# Side-chain substitutions in a minibinder against the cyclic AMP receptor protein

The target was a bacterial cyclic AMP receptor protein.

Target sequence: MEDEKKIISLLYANPIFSKLGIEDMKKIMNFLELVSYKKGDVIFREGDIGDSVYFIVKGSVGIYKKKNFFGISRDVKLFELRCPEALGELSIFDNFLRSATAVAESDCELLKLTRNSFVEMEKSDHRVAYHITRSILMIVAKRLRKTTEELVKFM

Starting binder sequence: MRRRRRREELEAALAMFREAQERFKEAAASGGNSPPVQRINILLKRAVRLMEPEEDDDGDDPATYKRLRAAFRAASDLQRLIAQ

All structures and binding outcomes here are computed predictions, with no measurement behind them.

## Gln79 to Asn

The first design changed Gln79, in the binder's third helix, to Asn. The glutamine had rested against target Leu90. Predicted affinity fell relative to the starting design, which remained the baseline. Asn79 only grazed target Val140, Arg143 and Leu144, suggesting that the same amide on a shorter side chain reached too little of the surface.

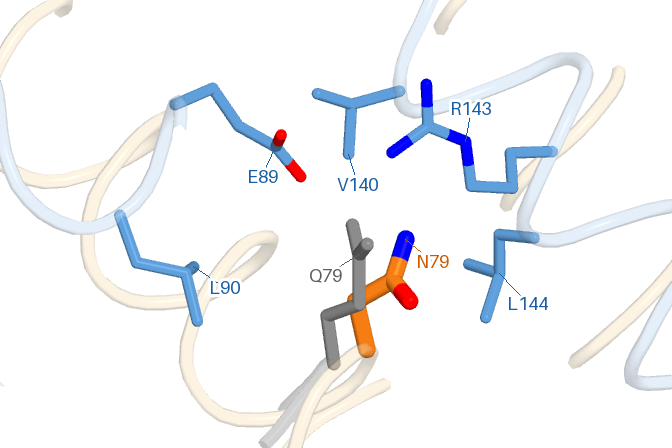
Gln79 to Asn near target Leu90, Val140, Arg143 and Leu144, with the old side chain gray, the new one orange and target residues blue. Here and below, any dashes link polar atoms that lie close in one sampled model; the description keeps to bonds found in a majority of the models.

## Ser76 to Tyr and Ile82 to Gln

In the same helix, Ser76, which brushed target Leu90, became Tyr, and Ile82, which lay against target Leu151, became Gln. The pair was predicted to be deleterious. Tyr76 met target Leu90 and Phe96 and hydrogen-bonded to the Leu97 backbone, while Gln82 kept the Leu151 contact and bonded to Thr147. Burying polar groups may have cost more than these bonds returned, and some packing at the helix's other end was lost.

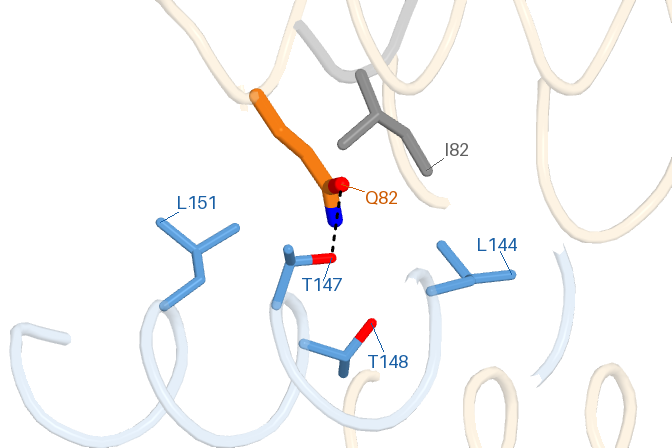
Ile82 to Gln beside target Thr147 and Leu151.

## Tyr65 to Ile

Tyr65, early in the third helix, was replaced by Ile. It had hydrogen-bonded to target Glu122 and packed against His126, Ala129 and Tyr130. Predicted affinity fell sharply, and the binder could no longer be placed reliably. Isoleucine has neither the broad ring nor the hydroxyl, so the tyrosine probably anchored this region through one or both.

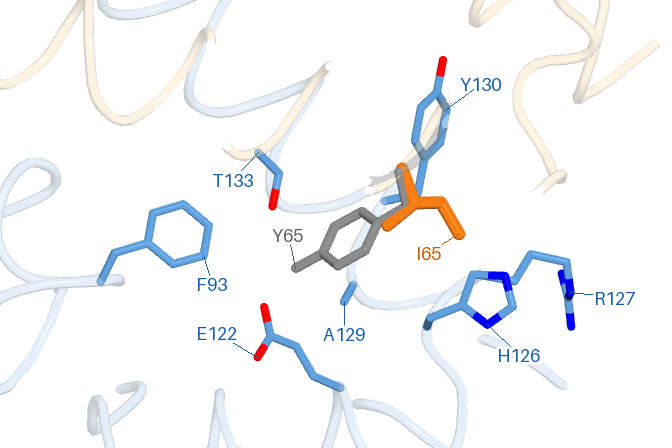
Tyr65 to Ile, overlaid on the baseline pose, near target Glu122, His126, Ala129 and Tyr130.

## Tyr65 to Met and Phe72 to Leu

This design changed Tyr65 to Met, and Phe72, two turns along, to Leu. The phenylalanine had sat among target Ile92, Phe93, Thr133, Ile136, Leu137 and Val140. The combination was predicted to be deleterious. Met65 found target Phe118, Tyr130 and Thr133 but offered no bond to Glu122, and Leu72 gained Leu90 while losing Ile92 and Thr133. Hydrophobicity alone apparently could not replace both rings.

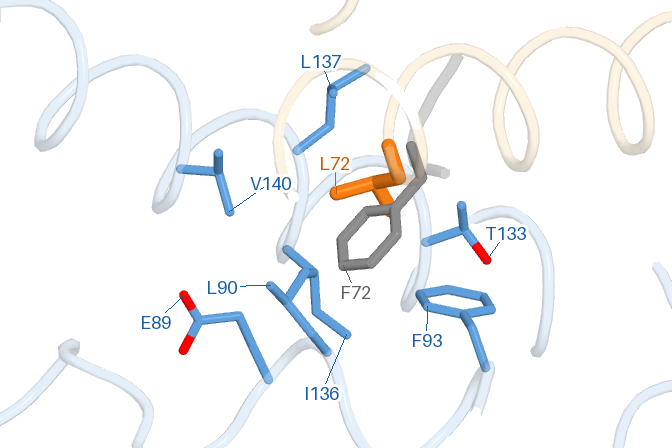
Phe72 to Leu among target Leu90, Phe93, Thr133, Ile136, Leu137 and Val140.

## Asp60 to Tyr

Asp60, in the loop before the third helix, became Tyr. It had touched target Arg127 and made a backbone hydrogen bond to His126. The substitution was predicted to be neutral and was not kept. Tyr60 bonded to target His126 and packed against Arg127 and Tyr130, but the binder shifted, breaking the salt bridges from its Glu9 to target Lys19 and Arg134. Gains and losses may have cancelled.

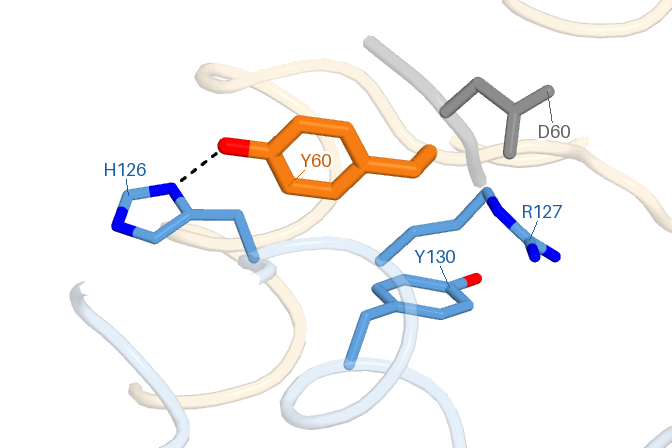
Asp60 to Tyr beside target His126, Arg127 and Tyr130.

## Val48 to Ile and Met51 to Leu

In the second helix, Val48, which had no stable target contact, became Ile, and Met51, which touched target Leu137, became Leu. Predicted affinity rose, and this design became the baseline. Ile48 stayed clear of the target and Leu51 still met Leu137, while binder Ile82 picked up target Thr147. These contacts explained little, although better packing within the binder was a possible cause.

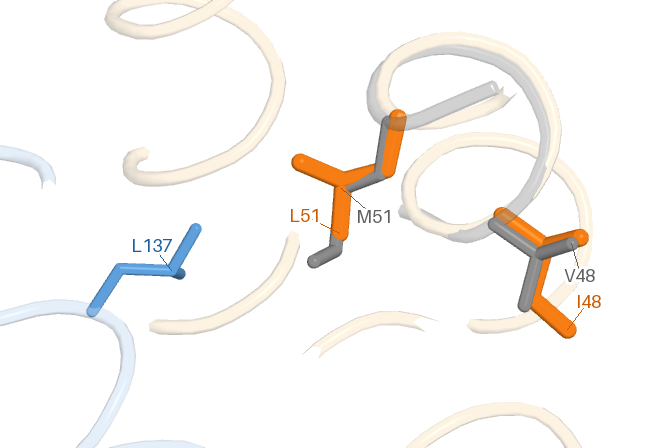
Met51 to Leu and Val48 to Ile, with target Leu137.

## Arg6 to Val and Gln79 to Glu

Arg6, in the first helix, became Val, and Gln79 became Glu. The arginine had touched target His131 near the like-charged Arg134; in this baseline the glutamine hydrogen-bonded to target Thr147. The pair was predicted to be strongly deleterious. Val6 met target Tyr130, and Glu79 formed a salt bridge with Arg143 but lay near Glu89. Repulsion and the cost of burying a carboxylate may have outweighed the bridge, though Val6 could also have contributed.

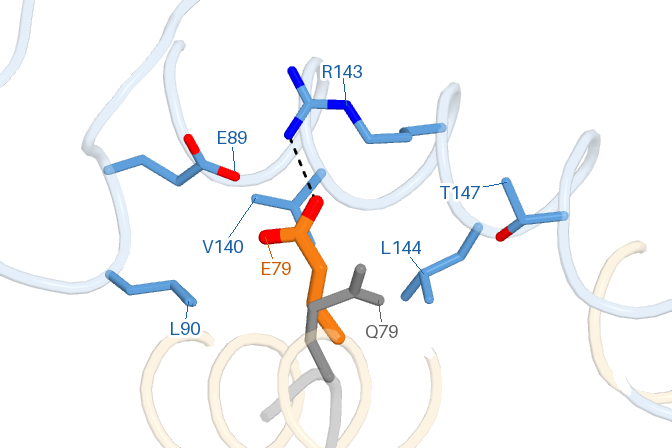
Gln79 to Glu near target Glu89, Arg143 and Thr147.

## Glu19 to Asp and Gln79 to Asn

Two binder side chains were shortened: Glu19, a first-helix partner of target Arg145, to Asp, and Gln79, bonded to target Thr147, to Asn. Predicted affinity fell. Asp19 preserved the salt bridge, whereas Asn79 bonded to the backbone of target Val140 instead. Having already been unfavorable alone, Asn79 was the likelier cause.

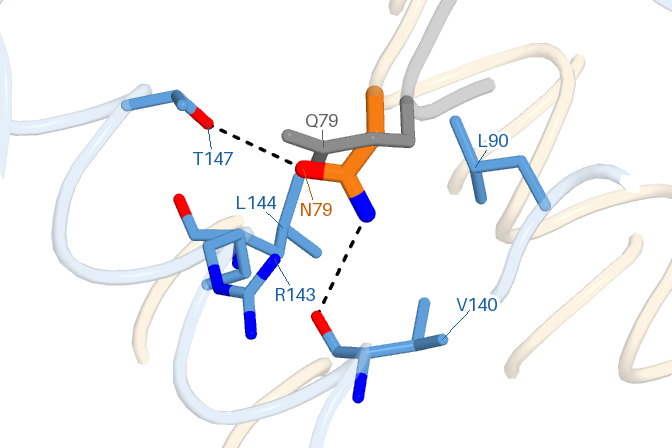
Gln79 to Asn near target Val140 and Thr147.

## Met16 to Leu and Leu51 to Met

Met16, whose first-helix position faced target Met138, Ala141 and Lys142, became Leu, and Leu51, beside target Leu137, reverted to Met. Predicted affinity held roughly steady, and the baseline stood. Both new residues kept the same partners, suggesting that these sites accepted either hydrophobic side chain, unless opposing effects cancelled.

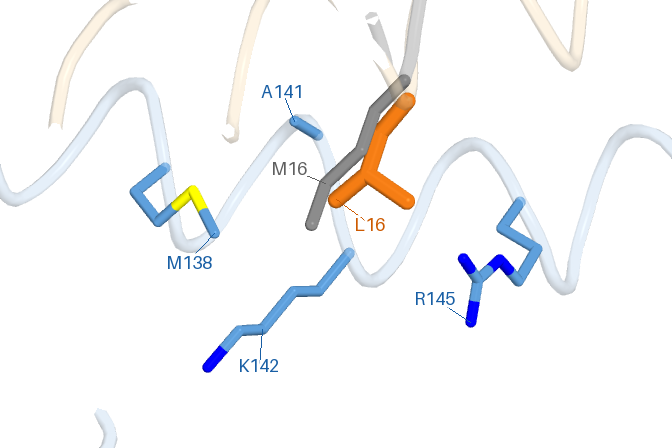
Met16 to Leu against target Met138, Ala141 and Lys142.

## Asn41 to Glu

Asn41, a second-helix residue without a persistent target partner, became Glu. This was predicted to be neutral and was not retained. Glu41 found no partner either, so its charge presumably had little to act on.

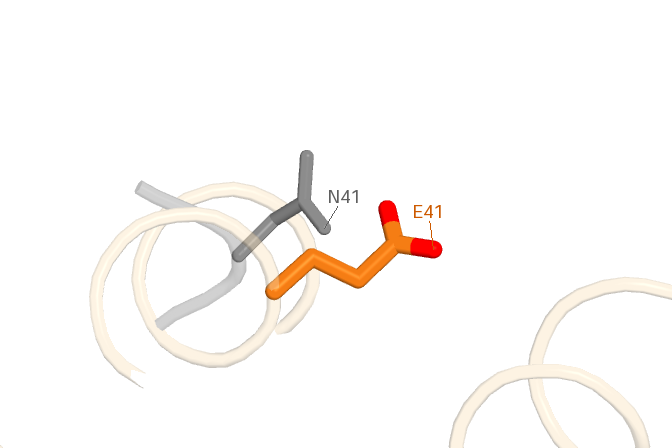
Asn41 to Glu, with no target residue close enough to show.

## Gln79 to Thr and Arg80 to Glu

Gln79, bonded to target Thr147, became Thr, and Arg80, lying against target Leu90 and Phe96, became Glu. Together they were predicted to be deleterious. Thr79 only skimmed target Val140, and Glu80 traded its nonpolar partners for a hydrogen bond to Ser99. Both shorter side chains seemed to leave useful surface uncovered.

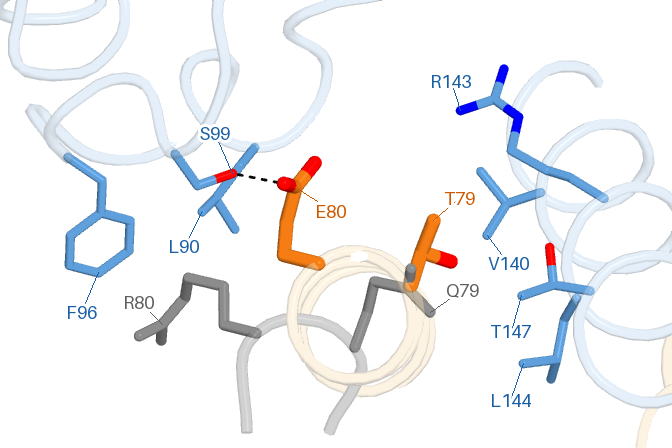
Gln79 to Thr and Arg80 to Glu near target Leu90, Phe96, Ser99, Val140 and Thr147.

## Tyr65 to Arg and Leu78 to Met

In the third helix, Tyr65, the partner of target Glu122 and Tyr130, became Arg, and Leu78, against target Leu144, became Met. Predicted affinity dropped steeply, and no dependable binding arrangement emerged. Arginine could in principle pair with target Glu122, but the resemblance to the Ile65 result pointed to loss of the tyrosine. The effect of Met78 remained unknown.

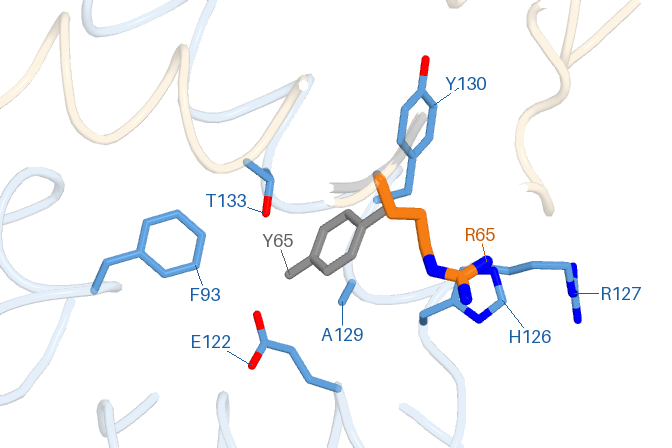
Tyr65 to Arg, overlaid on the baseline pose, near target Glu122, His126 and Tyr130.

## Glu19 to Ser and Arg80 to Gln

Binder Glu19, paired with target Arg145, became Ser, while Arg80, spanning target Leu90 and Phe96, became Gln. This design was predicted to be deleterious. Ser19 made no lasting contact, and Gln80 kept only Leu90. Either the missing salt bridge or the loss of arginine's packing on an aromatic ring could have been responsible.

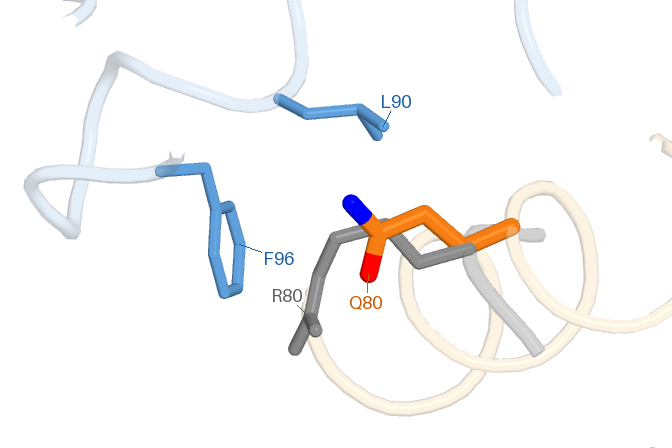
Arg80 to Gln beside target Leu90 and Phe96.

## Glu19 to Gln and Gln79 to Trp

Here Glu19 became Gln and Gln79 became Trp, altering the binder's partners for target Arg145 and Thr147. Predicted affinity fell. Gln19 still hydrogen-bonded to Arg145, without the charge pairing. Trp79 packed against the target's Phe79, Leu90, Arg143 and Leu144 but lost the Thr147 bond. The added bulk apparently did not compensate for the altered polar interactions.

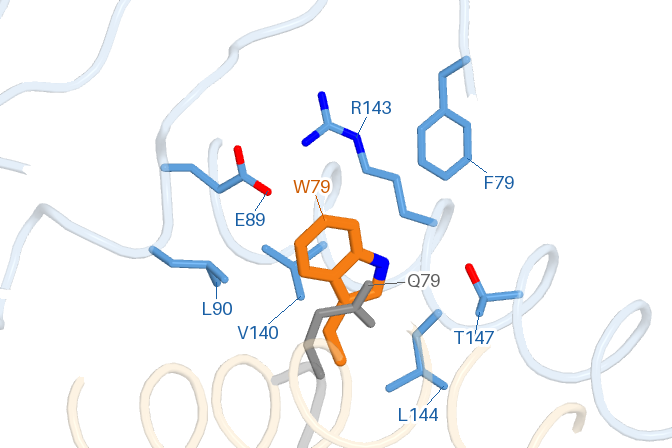
Gln79 to Trp among target Phe79, Leu90, Arg143, Leu144 and Thr147.

## Ala13 to Ile, Ala15 to Arg and Asn41 to Glu

In the first helix, Ala13, which just reached target Met138 and Ala141, became Ile. Two binder residues without steady contacts also changed, Ala15 to Arg and Asn41 to Glu. The set was predicted to be beneficial, and all three entered the baseline. Ile13 packed against target Leu137 and Met138, while Arg15 and Glu41 stayed unengaged. Filling a hydrophobic gap was the most plausible explanation, particularly as Glu41 alone had been neutral, but Ile13 was never tested separately.

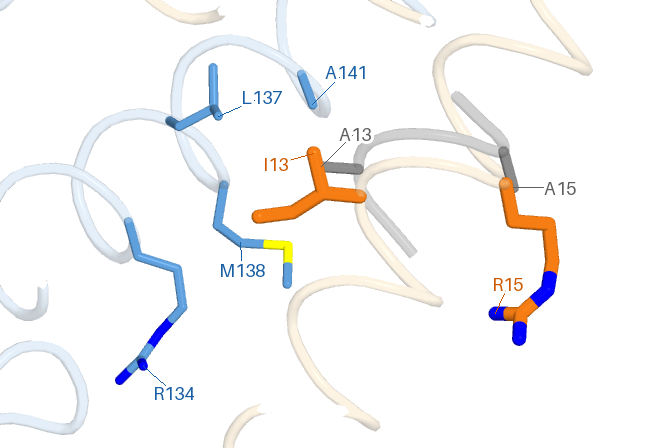
Ala13 to Ile and Ala15 to Arg, with target Leu137, Met138 and Ala141.

## Gly59 to Pro

Gly59, in the loop before the third helix, had lightly touched target His126, Arg127 and Tyr130, and was changed to Pro. Predicted affinity rose, and the substitution joined the baseline. Pro59 settled against target Tyr130 and His131. Proline's ring packs well on aromatic side chains, and it may also have stiffened the loop in a shape suited to binding.

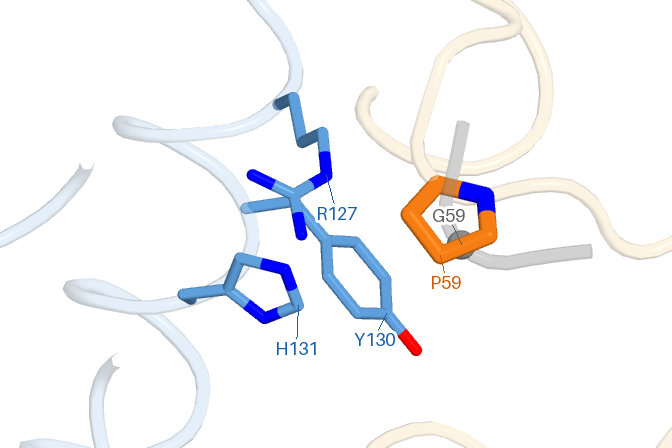
Gly59 to Pro beside target Arg127, Tyr130 and His131.

## Ala28 to Lys and Ser34 to Pro

Ala28, at the end of the first helix and marginally touching target Met155, became Lys. Ser34, in the following loop and without a steady partner, became Pro. The pair was predicted to be strongly deleterious. Lys28 held no contact, Pro34 grazed target Met155, and the binder moved. Its Glu41 gained a salt bridge with target Arg145, but its Glu9 lost the one with Lys19. A reshaped loop may have disturbed the fit.

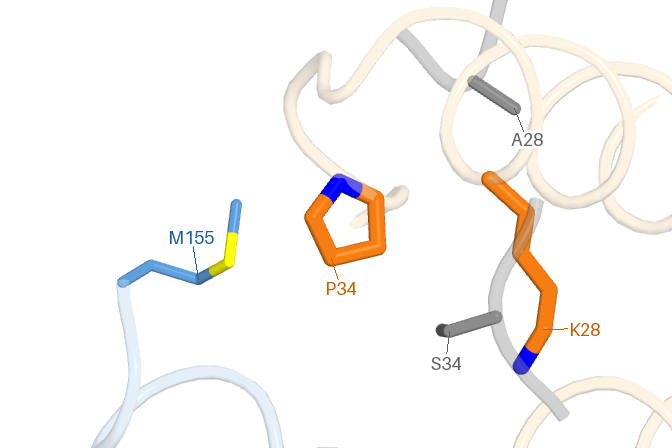
Ala28 to Lys and Ser34 to Pro near target Met155, with the old binder overlaid on the new pose.

## Ser34 to Pro, Val37 to Leu and Phe72 to Val

The unengaged binder Ser34 became Pro; Val37, brushing target Met155 from the second helix, became Leu; and Phe72, in the hydrophobic pocket around target Ile136, became Val. Predicted affinity fell markedly. Leu37 reached target Thr148, Leu151 and Met155, but Val72 retained only Phe93 and Leu137. The pose shifted, and binder Glu9 lost both salt bridges. An underfilled pocket was a likely cause, though Pro34, again without a firm contact, had now accompanied two large declines.

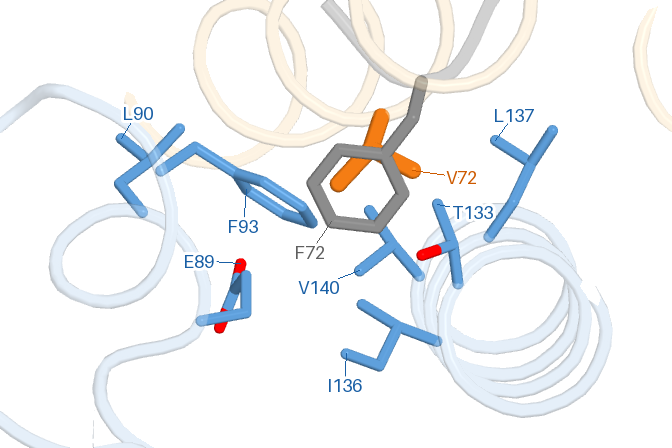
Phe72 to Val among target Phe93, Thr133, Ile136, Leu137 and Val140.

## Leu10 to Val, Gln79 to Ser and Arg80 to Ala

Binder Leu10 became Val, Gln79 became Ser and Arg80 became Ala. They had packed against target Arg134, Leu90 and Phe96, respectively. The combination was predicted to be deleterious. Val10 kept its partner, but Ser79 and Ala80 made only glancing contacts with target Val140 and Leu90, again suggesting that these two positions needed reach.

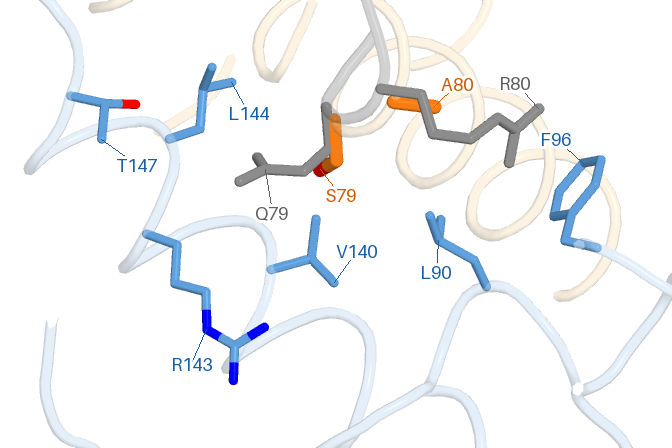
Gln79 to Ser and Arg80 to Ala near target Leu90, Phe96 and Val140.

## The resulting design and the target's preferences

The best design was the baseline established by Gly59 to Pro, which also carried Ile13, Arg15, Glu41, Ile48 and Leu51. Its interface was modelled with confidence, and its predicted affinity was far above that of the starting design.

Final binder sequence: MRRRRRREELEAILRMFREAQERFKEAAASGGNSPPVQRIEILLKRAIRLLEPEEDDDPDDPATYKRLRAAFRAASDLQRLIAQ

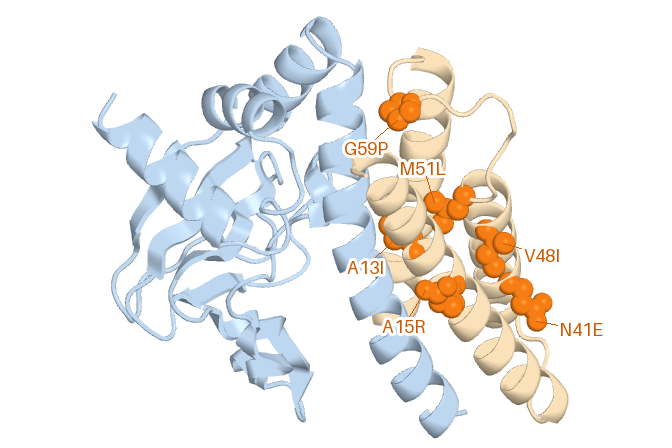
The final complex, with the target pale blue, the binder pale orange and side chains that differ from the start as orange spheres.

The predictions favored two aromatic anchors on the binder's third helix: Tyr65, joining a hydrogen bond to target Glu122 with packing on Tyr130, and Phe72, filling the pocket around target Phe93 and Ile136. The evidence was firmer for Tyr65, since Phe72 never changed alone. Farther along, they favored glutamine's length and neutral amide at position 79, and arginine at 80 against target Phe96.

On the first helix, the favored design placed hydrophobic Ile13 and Met16 along target Leu137, Met138 and Ala141, with Glu9 and Glu19 pairing with the target's basic residues. The untested binder Phe17 and Phe24 extended the nonpolar face toward target Leu144 and Met155. Proline was favored at binder position 59, against target Tyr130 and His131.

The predictions argued against replacing either aromatic anchor, shortening or acidifying binder positions 79 and 80, and, less certainly, removing the charge at 19 or placing proline at 34. New hydrogen bonds or salt bridges were not enough when established contacts were lost with them.